Biochemist: The target is an EGF-like domain-containing protein from Scleractinia.

Target sequence: MTFKLYCTIFASIFFFQFKEAIFTDYKSSVDVSNGILSFANLFSFPNYLLNATPFESLFVYGEQDCLQACTENPRCRSLNFKGSKVRGKFLCNLLDTDKFKSLKLFGATLDFHHFSVTAPCELNPCENGGTCHPVEIVYDFKCACPPGFFGKQCEKSAKSCAELLEAGFTDNGVYKVFFNNSQVFDVYCDQSSRGGGWTMVFKVVSGVSANGKSSSQLWSSPETINENRSEALNIDSSFREHYKNRFVPNWHLAKPKEVQIALYRRNGSETLYIVFDSTSSDNKNWFSKSRIVHSPWRDLESEHQNYFSIEGCCSGRDFYISRNHGSCHDAGWLAITVSACGWEKRLPPFTVLYSNRTTYTSWNQFGNVGVADLFVVYIR

Starting binder: MEVEVLSKKFTKDERRVTLKYNGNTYYFSFKQDKGEITINAVFKLGKKEDVEKALEAFLKIIK

This is the structural model for those sequences.
């Protein structure tokens, strides 16, 4: 039987087996009728070398001979082919690793041509628990990343709700973020208000005592509050304890550009918000008149403030924005109360009060005084 | 046909063809040794249809 006649007889059998095999495996040798089918999907990297120790070195008459030697050897995952001859032949180095496993060894090298088997998902390219899917058309992979991770290989983590929003996580809720490039913890994200990207760092539940400590004492403490309690990571009013996470005492690591105070009713609806420019701030000086970006009150610029500070006055009126102070004829915009005056004593201590007007109000004018259920501080 | 034959080398026992099709290079060989057939193929995987066309062209060339 002539070789030409042999090719003619078995061409259709080989065509079918070849087609099936090459889309099941990236490198294989399979038995077919009266023969062996060997194939490899190798990517070419001209003028590159993978500087790993070869398991076999050959001298061959051409590049295709090196490719065929690798394809037929089940141990071979890549090769380096030297483009210039040595004594009439070309050096062919067969490797049992590839550029994807040994990337630090892969580099530009004139006169060497590297070929690697690509089995994108076989190499476990997705990090941090990501799921690898092959992309048939481009011979590449795609990672489906767990919450809090993103990037081509899930190699990126978010340090804030803003970074999560940028990565396409647009729902309000609980997410994992990294602290100090090593520690993972849960935060609540507001991804919808004022362009989203708001990380909750502090929540005061109105009228709730924390062992007699004021809200400014809670804020200033080096300790966190309910940081690991899933019940605290929301803006509903079901969990009646305060919240503070590690970003507050570690403000220099958070480096927020903006701070938002948002007040909420018991039903979770927002009553008002205030935004501050916190660029180059510490965890106290962000709360100042000069840093206001947005305020619900139109008169803060034109009116005098007797107090504008987290510590407030009187060992207890905290996050206090006061117009007048003294003799229980007090007036202002925002207060977390003590039980000093009648306008405070009508409600439990540590109640969150605000002017429900666009201007300051006398705290004795109860129709002008809003009572919030939650006082929440976000960073972005 | 858009298949470009870059090289072919036919010997007594081997038919070797390098093809270019739709921007991709395909290295095919068909060899026989003592009645045993070995088909070898090296390529960059692109569209499935393009690989099938290149393979079909190879098998026609070596007939």
């Amino acid at each position: 039987m002539t070789f030409k006649l042999y090719c003619t007889i078995f061409a259709s059998i080989f065509f079918f087996q070849f087609k099936e095999a090459i889309f099941t495996d990236y490198k294989s040798s399979v038995d077919v009728s009266n023969g062996i089918l060997s194939f490899a999907n190798l990517f070419s990297f001209p003028n590159y070398l993978l500087n790993a120790t070869p398991f076999e070195s050959l001298f061959v008459y051409g590049e295709q001979d090196c490719l065929q030697a690798c394809t037929e050897n089940p141990r071979c995952r890549s090769l380096n082919f030297k483009g210039s001859k040595v004594r009439g032949k070309f050096l062919c180095n067969l490797l049992d690793t590839d550029k994807f496993k040994s990337l630090k060894l892969f580099g530009a090298t004139l006169d060497f041509h590297h070929f690697s088997v690509t089995a994108p998902c076989e190499l476990n390219p997705c990090e941090n628990g990501g799921t690898c899917h092959p992309v048939e058309i481009v011979y590449d992979f795609k990672c489906a990343c767990p919450p809090g991770f993103f990037g081509k290989q899930c190699e990126k983590s978010a340090k804030s709700c803003a970074e999560l929003l940028e990565a396409g996580f647009t729902d309000n809720g609980v997410y994992k973020v990294f602290f100090n490039n090593s520690q993972v913890f849960d935060v609540y994200c507001d991804q919808s208000s004022r362009g989203g990207g708001w990380t909750m760092v502090f929540k005061v539940v109105s009228g709730v005592s924390a062992n007699g400590k004021s809200s400014s004492q809670l804020w200033s403490s080096p300790e966190t509050i309910n940081e690991n309690r899933s019940e605290a990571l929301n803006i509903d009013s079901s969990f009646r304890e305060h919240y503070k996470n590690r970003f507050v005492p570690n403000w220099h690591l958070a480096k927020p550009k903006e701070v938002q105070i948002a007040l909420y009713r018991r039903n979770g609806s927002e009553t008002l918000y205030i935004v501050f420019d916190s660029t180059s701030s510490d965890n106290k000086n962000w709360f100042s008149k000069s840093r206001i970006v947005h305020s619900p009150w139109r008169d803060l610029e034109s009116e005098h403030q007797n107090y504008f500070s987290i510590e407030g006055c009187c060992s207890g009126r905290d996050f206090y924005i006061s117009r007048n102070h003294g003799s229980c004829h007090d007036a202002g915009w925002l207060a977390i109360t003590v039980s000093a005056c009648g306008w405070e004593k009508r409600l439990p201590p540590f109640t969150v009060l605000y002017s429900n007007r666009t201007t300051y109000t006398s705290w004795n004018q109860f129709g002008n005084v809003g009572v919030a259920d939650l006082f929440v501080v976000y960073i972005r | 046909m858009e298949v470009e034959v870059l090289s072919k080398k036919f010997t007594k026992d081997e038919r070797r063809v390098t093809l270019k099709y739709n921007g991709n290079t395909y290295y095919f060989s068909f060899k026989q040794d003592k009645g045993e057939i070995t088909i070898n193929a090296v390529f960059k995987l692109g569209k499935k249809e393009d690989v099938e066309k290149a393979l079909e062209a190879f098998l026609k060339i070596i007939k």

Structural biologist: Every structure and binding effect here is a model's prediction, not an experimental finding.

Biochemist: The binder's loop residue Leu45 rests against target Phe23 and Asn41, with a backbone hydrogen bond to the latter. What would you expect p.Leu45Ile to do to binding, if anything?

Structural biologist: Probably nothing, so the starting design remains our template, the best so far. The mutant has no reliable pose, which leaves the contacts of Ile45 uncertain.

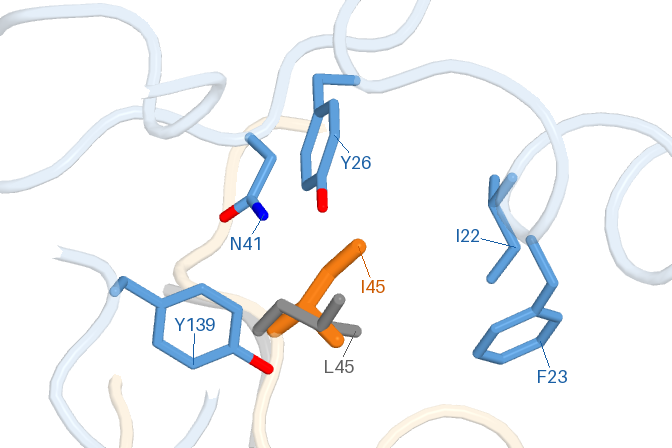
Mutation p.Leu45Ile near target Phe23 and Asn41, with the old side chain gray, the new one orange and target residues blue. Only one of the repeated predictions is pictured each time, with dashes for its possible hydrogen bonds; only those that persist from model to model count as bonds in the text.

Biochemist: Binder Arg15 lies against target Phe3 and Lys4, and binder Glu52 against target Lys19. Do p.Arg15Lys and p.Glu52Lys make it stickier?

Structural biologist: No, it is predicted to be less sticky, and we keep the template. The model cannot place this mutant with confidence. Putting a positive charge beside target Lys19 could cause repulsion, but either mutation may be responsible.

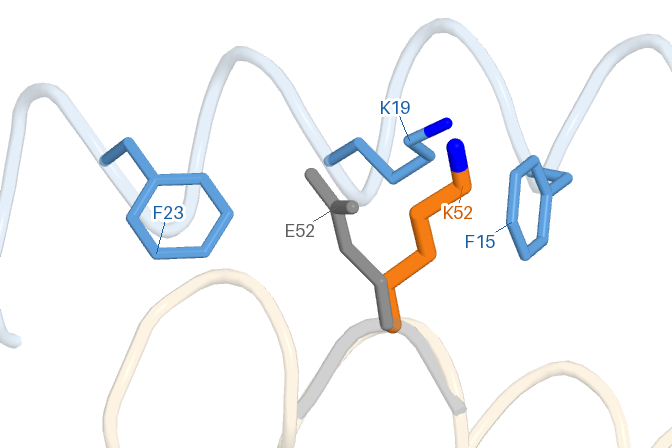
Mutation p.Glu52Lys with target Phe15, Lys19 and Phe23.

Biochemist: Binder Lys31 forms a salt bridge with target Glu72, and Val51, in the binder's helix, touches target Ile22. Would p.Lys31Thr with p.Val51Met be a step backward?

Structural biologist: No, the prediction is more like standing still, so neither is kept. Thr31 makes no lasting contact. The longer Met51 reaches target Phe23 as well as Ile22, while binder Leu45 loses Phe23. The salt bridge may be dispensable, or the changes may cancel.

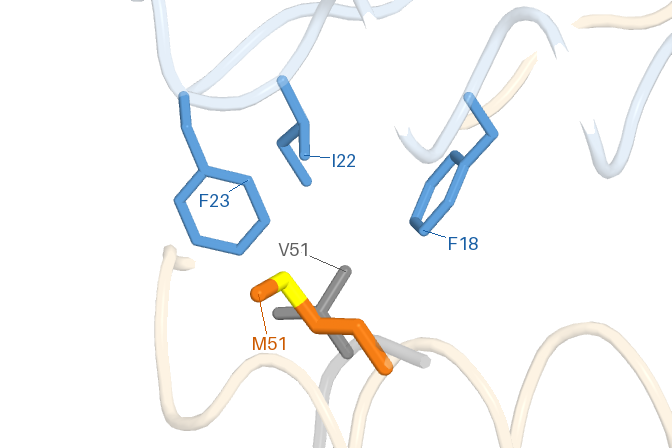
Mutation p.Val51Met with target Phe18, Ile22 and Phe23.

Biochemist: The binder's Lys12 grazes target Phe3, and its Lys48 leans on target Phe23. With p.Lys12Thr and p.Lys48Arg, how would it fare?

Structural biologist: Likely on par with the template, which stays. Thr12 is just as marginal, and Arg48 keeps the Phe23 contact, though binder Leu45 again loses it. Arginine, also long and positive, probably does the lysine's job.

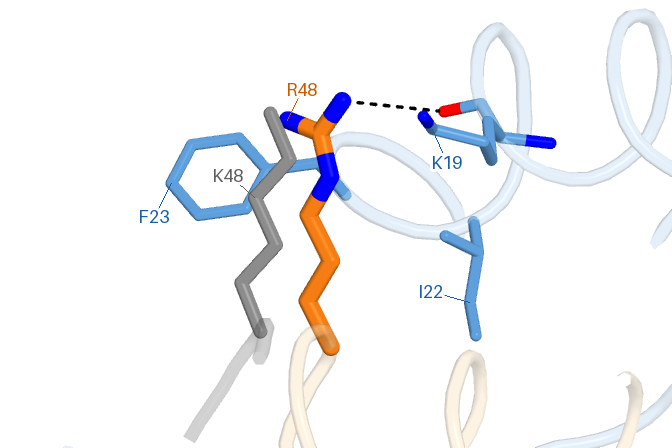
Mutation p.Lys48Arg with target Lys19, Ile22 and Phe23.

Biochemist: On the binder's fourth strand, which pairs with a target strand, Glu36 brushes target Asn34 and Ile36, and Asn40 meets target Gln68 and Thr71. With p.Glu36Gln and p.Asn40Tyr, does it become less sticky?

Structural biologist: No, it is predicted to become stickier, and this mutant becomes the template. Gln36 settles against target Ile36. Tyr40 lies across target Ser38, Gln68 and Glu72 and hydrogen-bonds to Glu72, which loses its salt bridge to binder Lys31. A ring with a polar tip plausibly suits this spot between strand and helix, though the mutations share the credit.

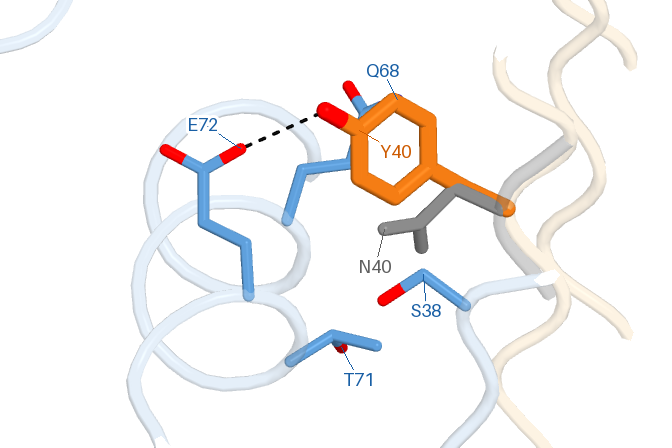
Mutation p.Asn40Tyr with target Ser38, Gln68, Thr71 and Glu72.

Biochemist: Given those contacts of binder Tyr40, including the bond to target Glu72, is p.Tyr40Arg likely to strengthen binding?

Structural biologist: No, it probably weakens it greatly, so tyrosine stays. No dependable pose emerges. Arginine could in principle pair with Glu72, but I infer that a flexible, charged chain replaces the ring's packing poorly.

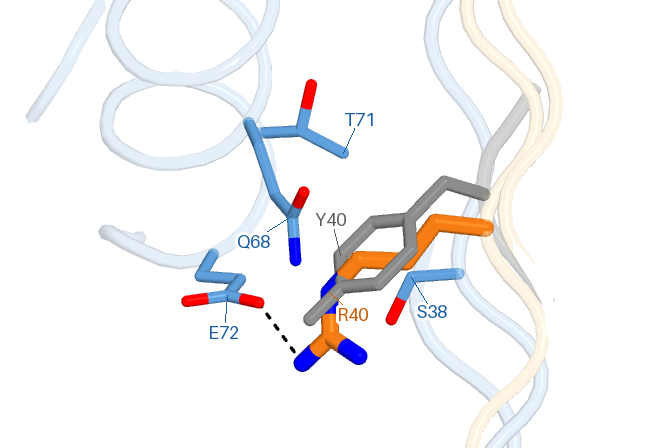
Mutation p.Tyr40Arg with target Ser38, Gln68, Thr71 and Glu72.

Biochemist: In this template, binder Glu14 hydrogen-bonds to target Gln68, and Tyr40 to target Glu72. What would you expect from p.Glu14Gln with p.Tyr40Phe?

Structural biologist: Probably no change in binding, and the template stands. The pose shifts, however. Gln14 only skims target Phe3, and Phe40, lacking the hydroxyl, sits against target Gln64, Leu67 and Gln68. Binder Arg16 loses its salt bridge to target Asp65, while binder Tyr27 gains a hydrogen bond to Gln64 and Gly35 a backbone bond to target Ile36. The rearrangement may offset the losses.

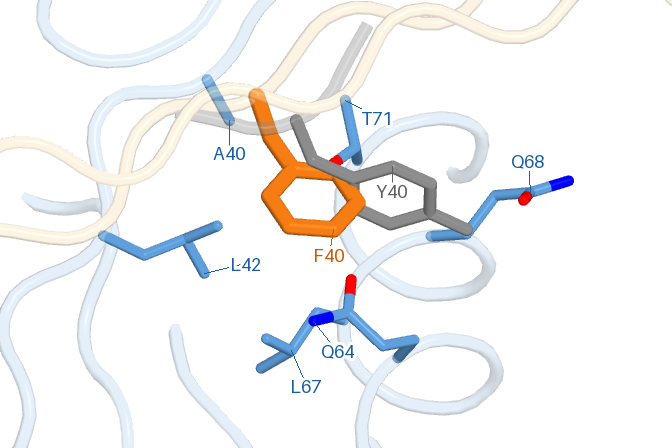
Mutation p.Tyr40Phe with target Gln64, Leu67 and Gln68, the old binder laid onto the new pose.

Biochemist: The binder's Lys44, in the loop after the pairing strand, touches target Phe43, and its Lys48 touches target Phe23. Do p.Lys44Phe and p.Lys48Trp make it stickier?

Structural biologist: Yes, stickier by prediction, and both enter the template. Phe44 nestles against target Leu42, Ser44 and Phe115, and Trp48 covers target Ile22 and Phe23. Binder Leu45 trades target Phe23 for target Phe43 and gains a backbone bond to Leu42, although binder Ser29 loses its hydrogen bond to target Gln68. Rings probably bury these greasy surfaces better than lysines, but I cannot say which matters more.

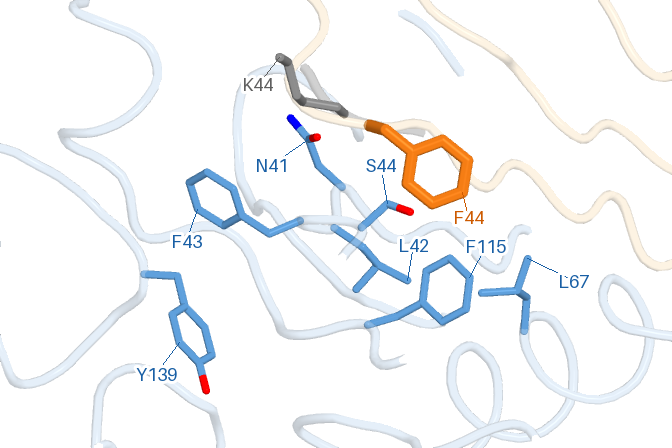
Mutation p.Lys44Phe with target Leu42, Phe43, Ser44 and Phe115.

Biochemist: The binder's own Phe43 now contacts target Phe39, Ala40 and Asn41, with backbone bonds to Ala40 and Leu42. Its terminal Lys63 touches target Thr8. Would p.Phe43Met with p.Lys63Ala be a step backward?

Structural biologist: Yes, predicted binding worsens sharply, and both are dropped. Met43 keeps the backbone bonds and touches target Phe18 and Asn41, but no longer Phe39. Ala63 scarcely reaches target Lys4, and binder Glu52 leaves target Lys19. I suspect the missing ring, though both mutations may contribute.

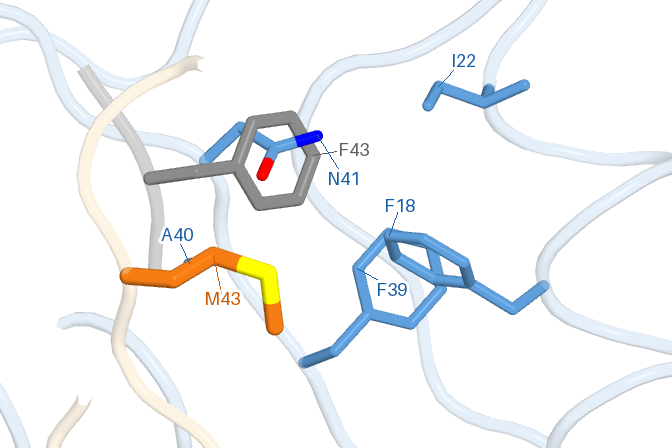
Mutation p.Phe43Met with target Phe18, Phe39, Ala40 and Asn41.

Biochemist: Binder Glu14 now only brushes target Phe3 and Gln68, and binder Ser29 brushes target Gln64 and Gln68. How would a mutant with p.Glu14Met and p.Ser29Phe fare?

Structural biologist: Likely worse than the template, so we leave it behind. Met14 stays peripheral, Phe29 presses against Gln68, and binder Thr18 gains a hydrogen bond to Gln64. These contacts don't explain the loss, though hydrophobic groups may be poor neighbours for the glutamines.

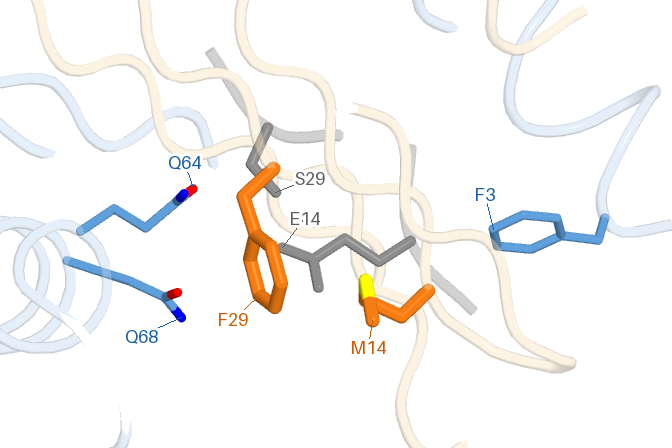
Mutations p.Ser29Phe and p.Glu14Met with target Phe3, Gln64 and Gln68.

Biochemist: Binder Arg16 lies along target Gln64 and forms a salt bridge with Asp65, while Ser29, in the third strand, lightly touches the same helix. With p.Arg16Leu and p.Ser29Pro, is the binder less sticky?

Structural biologist: Yes, much less sticky in the prediction, and the template holds. There is no trustworthy pose. Leucine cannot form the salt bridge, and proline lacks the backbone hydrogen used in sheet pairing, so either could do the damage.

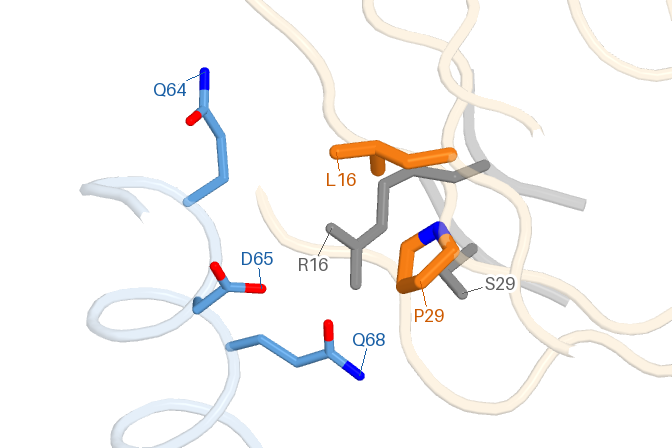
Mutations p.Arg16Leu and p.Ser29Pro with target Gln64, Asp65 and Gln68.

Biochemist: Binder Val42, in the pairing strand, sits against target Leu42 and Leu67, and Glu14 hardly touches the target. Is p.Glu14Leu with p.Val42Pro likely to strengthen binding?

Structural biologist: No, it probably weakens it severely, and neither is retained. The binder's placement is again uncertain. My guess is that proline distorts the strand and removes valine's fit against the leucines, but Leu14 may add to the loss.

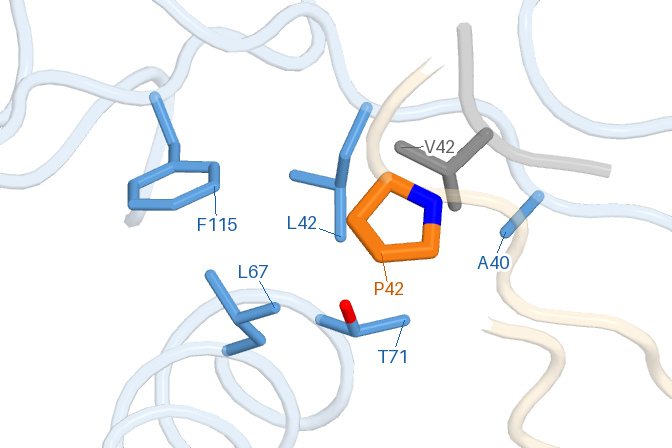
Mutation p.Val42Pro with target Ala40, Leu42 and Leu67.

Biochemist: Back to binder Phe43, against target Phe39, Ala40 and Asn41. What would you expect p.Phe43Ile alone to do?

Structural biologist: Probably weaken binding, so phenylalanine stays. Ile43 preserves the backbone bonds and the Asn41 contact but loses the packing against Phe39 and Ala40. Together with the methionine mutant, this suggests the site needs a broad ring, and hydrophobicity alone is not enough.

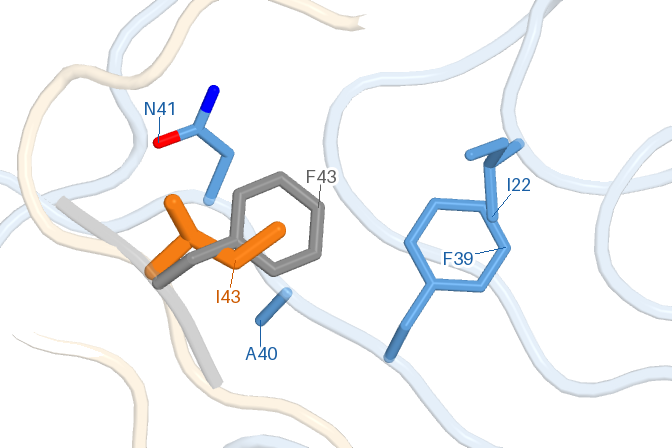
Mutation p.Phe43Ile with target Phe39, Ala40 and Asn41.

Biochemist: Binder Tyr40 still bonds to target Glu72, and Ile62, at the end of the binder's helix, grazes target Cys7. Do p.Tyr40Phe and p.Ile62Arg make it stickier?

Structural biologist: No, it is predicted to be far less sticky, and the template is unchanged. Phe40 keeps target Ser38 and Gln68 but loses Glu72, and Arg62 finds no stable partner. Binder Ile39 and Ala41 also lose target Phe14 and Phe18, respectively. Since Phe40 is tolerated in the earlier mutant, I suspect the charge near the target's hydrophobic helix, but that mutant has a different background and pose.

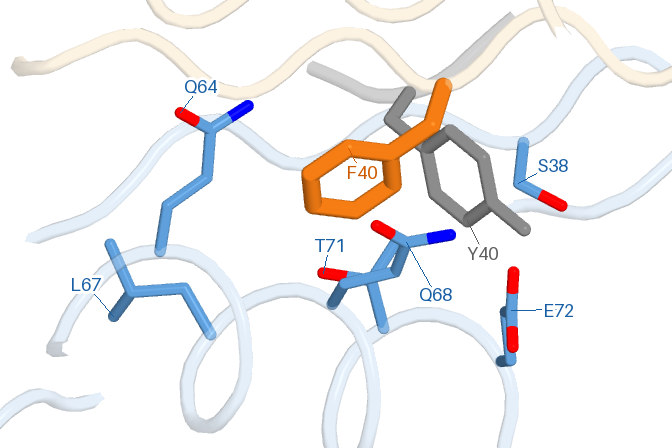
Mutation p.Tyr40Phe with target Ser38, Gln68 and Glu72.

Biochemist: Binder Leu45 now touches target Phe43 and makes backbone bonds to target Asn41 and Leu42. Would p.Leu45Gly be a step backward?

Structural biologist: No, it is a predicted step forward, and it joins the template. Gly45 keeps only the bond to Asn41, so the contacts don't explain the gain. Glycine may let the loop turn with less strain than leucine or isoleucine allows.

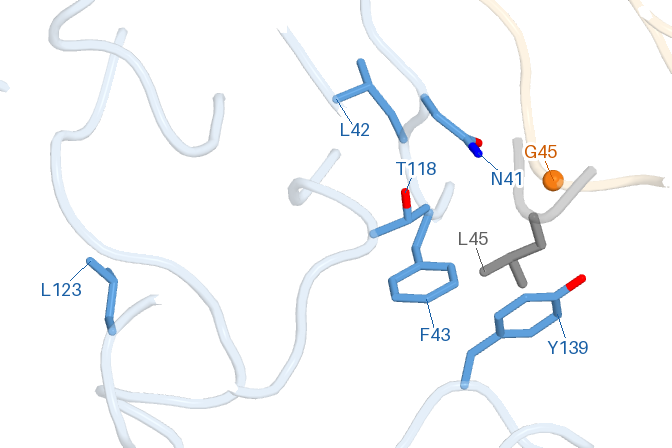
Mutation p.Leu45Gly with target Asn41, Leu42 and Phe43.

Biochemist: Which design is best overall?

Structural biologist: That last mutant, carrying p.Glu36Gln, p.Asn40Tyr, p.Lys44Phe, p.Leu45Gly and p.Lys48Trp. Its predicted binding is far better than the starting design's, and its interface is modelled with confidence.

Final binder: MEVEVLSKKFTKDERRVTLKYNGNTYYFSFKQDKGQITIYAVFFGGKWEDVEKALEAFLKIIK

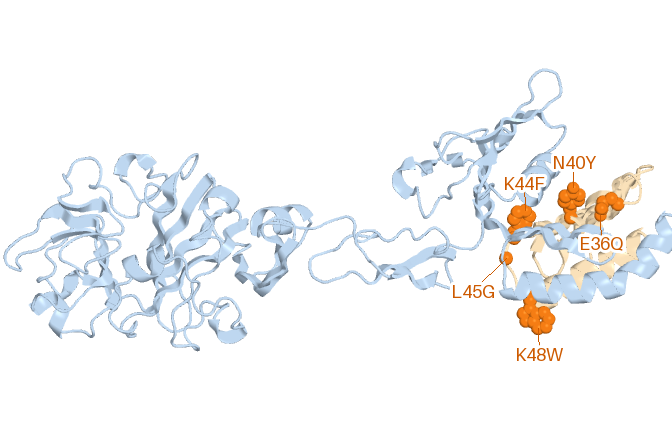
The whole final complex, with the target pale blue, the binder pale orange and side chains that differ from the start as orange spheres.

Biochemist: So what does this target want from a binder?

Structural biologist: The predictions favor an unbroken strand, binder residues 37 to 43, paired with target Ile36 through Leu42. Along it they favor a ring at 40, with tyrosine able to bond to target Glu72, valine at 42 against the target's leucines, and phenylalanine at 43. Beyond it, they favor an aromatic at 44 against target Leu42 and Phe115, and glycine at 45. Trp48 arrives with Phe44 but has no clear contact in the final model, so its role is uncertain.

The binder's hydrophobic Phe30, Ile37, Ile39, Ala41, Val51, Leu55, Leu59 and Ile62 cover the target's phenylalanine-rich first helix, while binder Arg16 and Glu52 form salt bridges with target Asp65 and Lys19. The predictions disfavor arginine at 40 and losing the ring at 43. Less certainly, since these come from paired mutations, they disfavor proline in the strands, positive charge at 52 or 62, and hydrophobic replacements at 14, 16 and 29.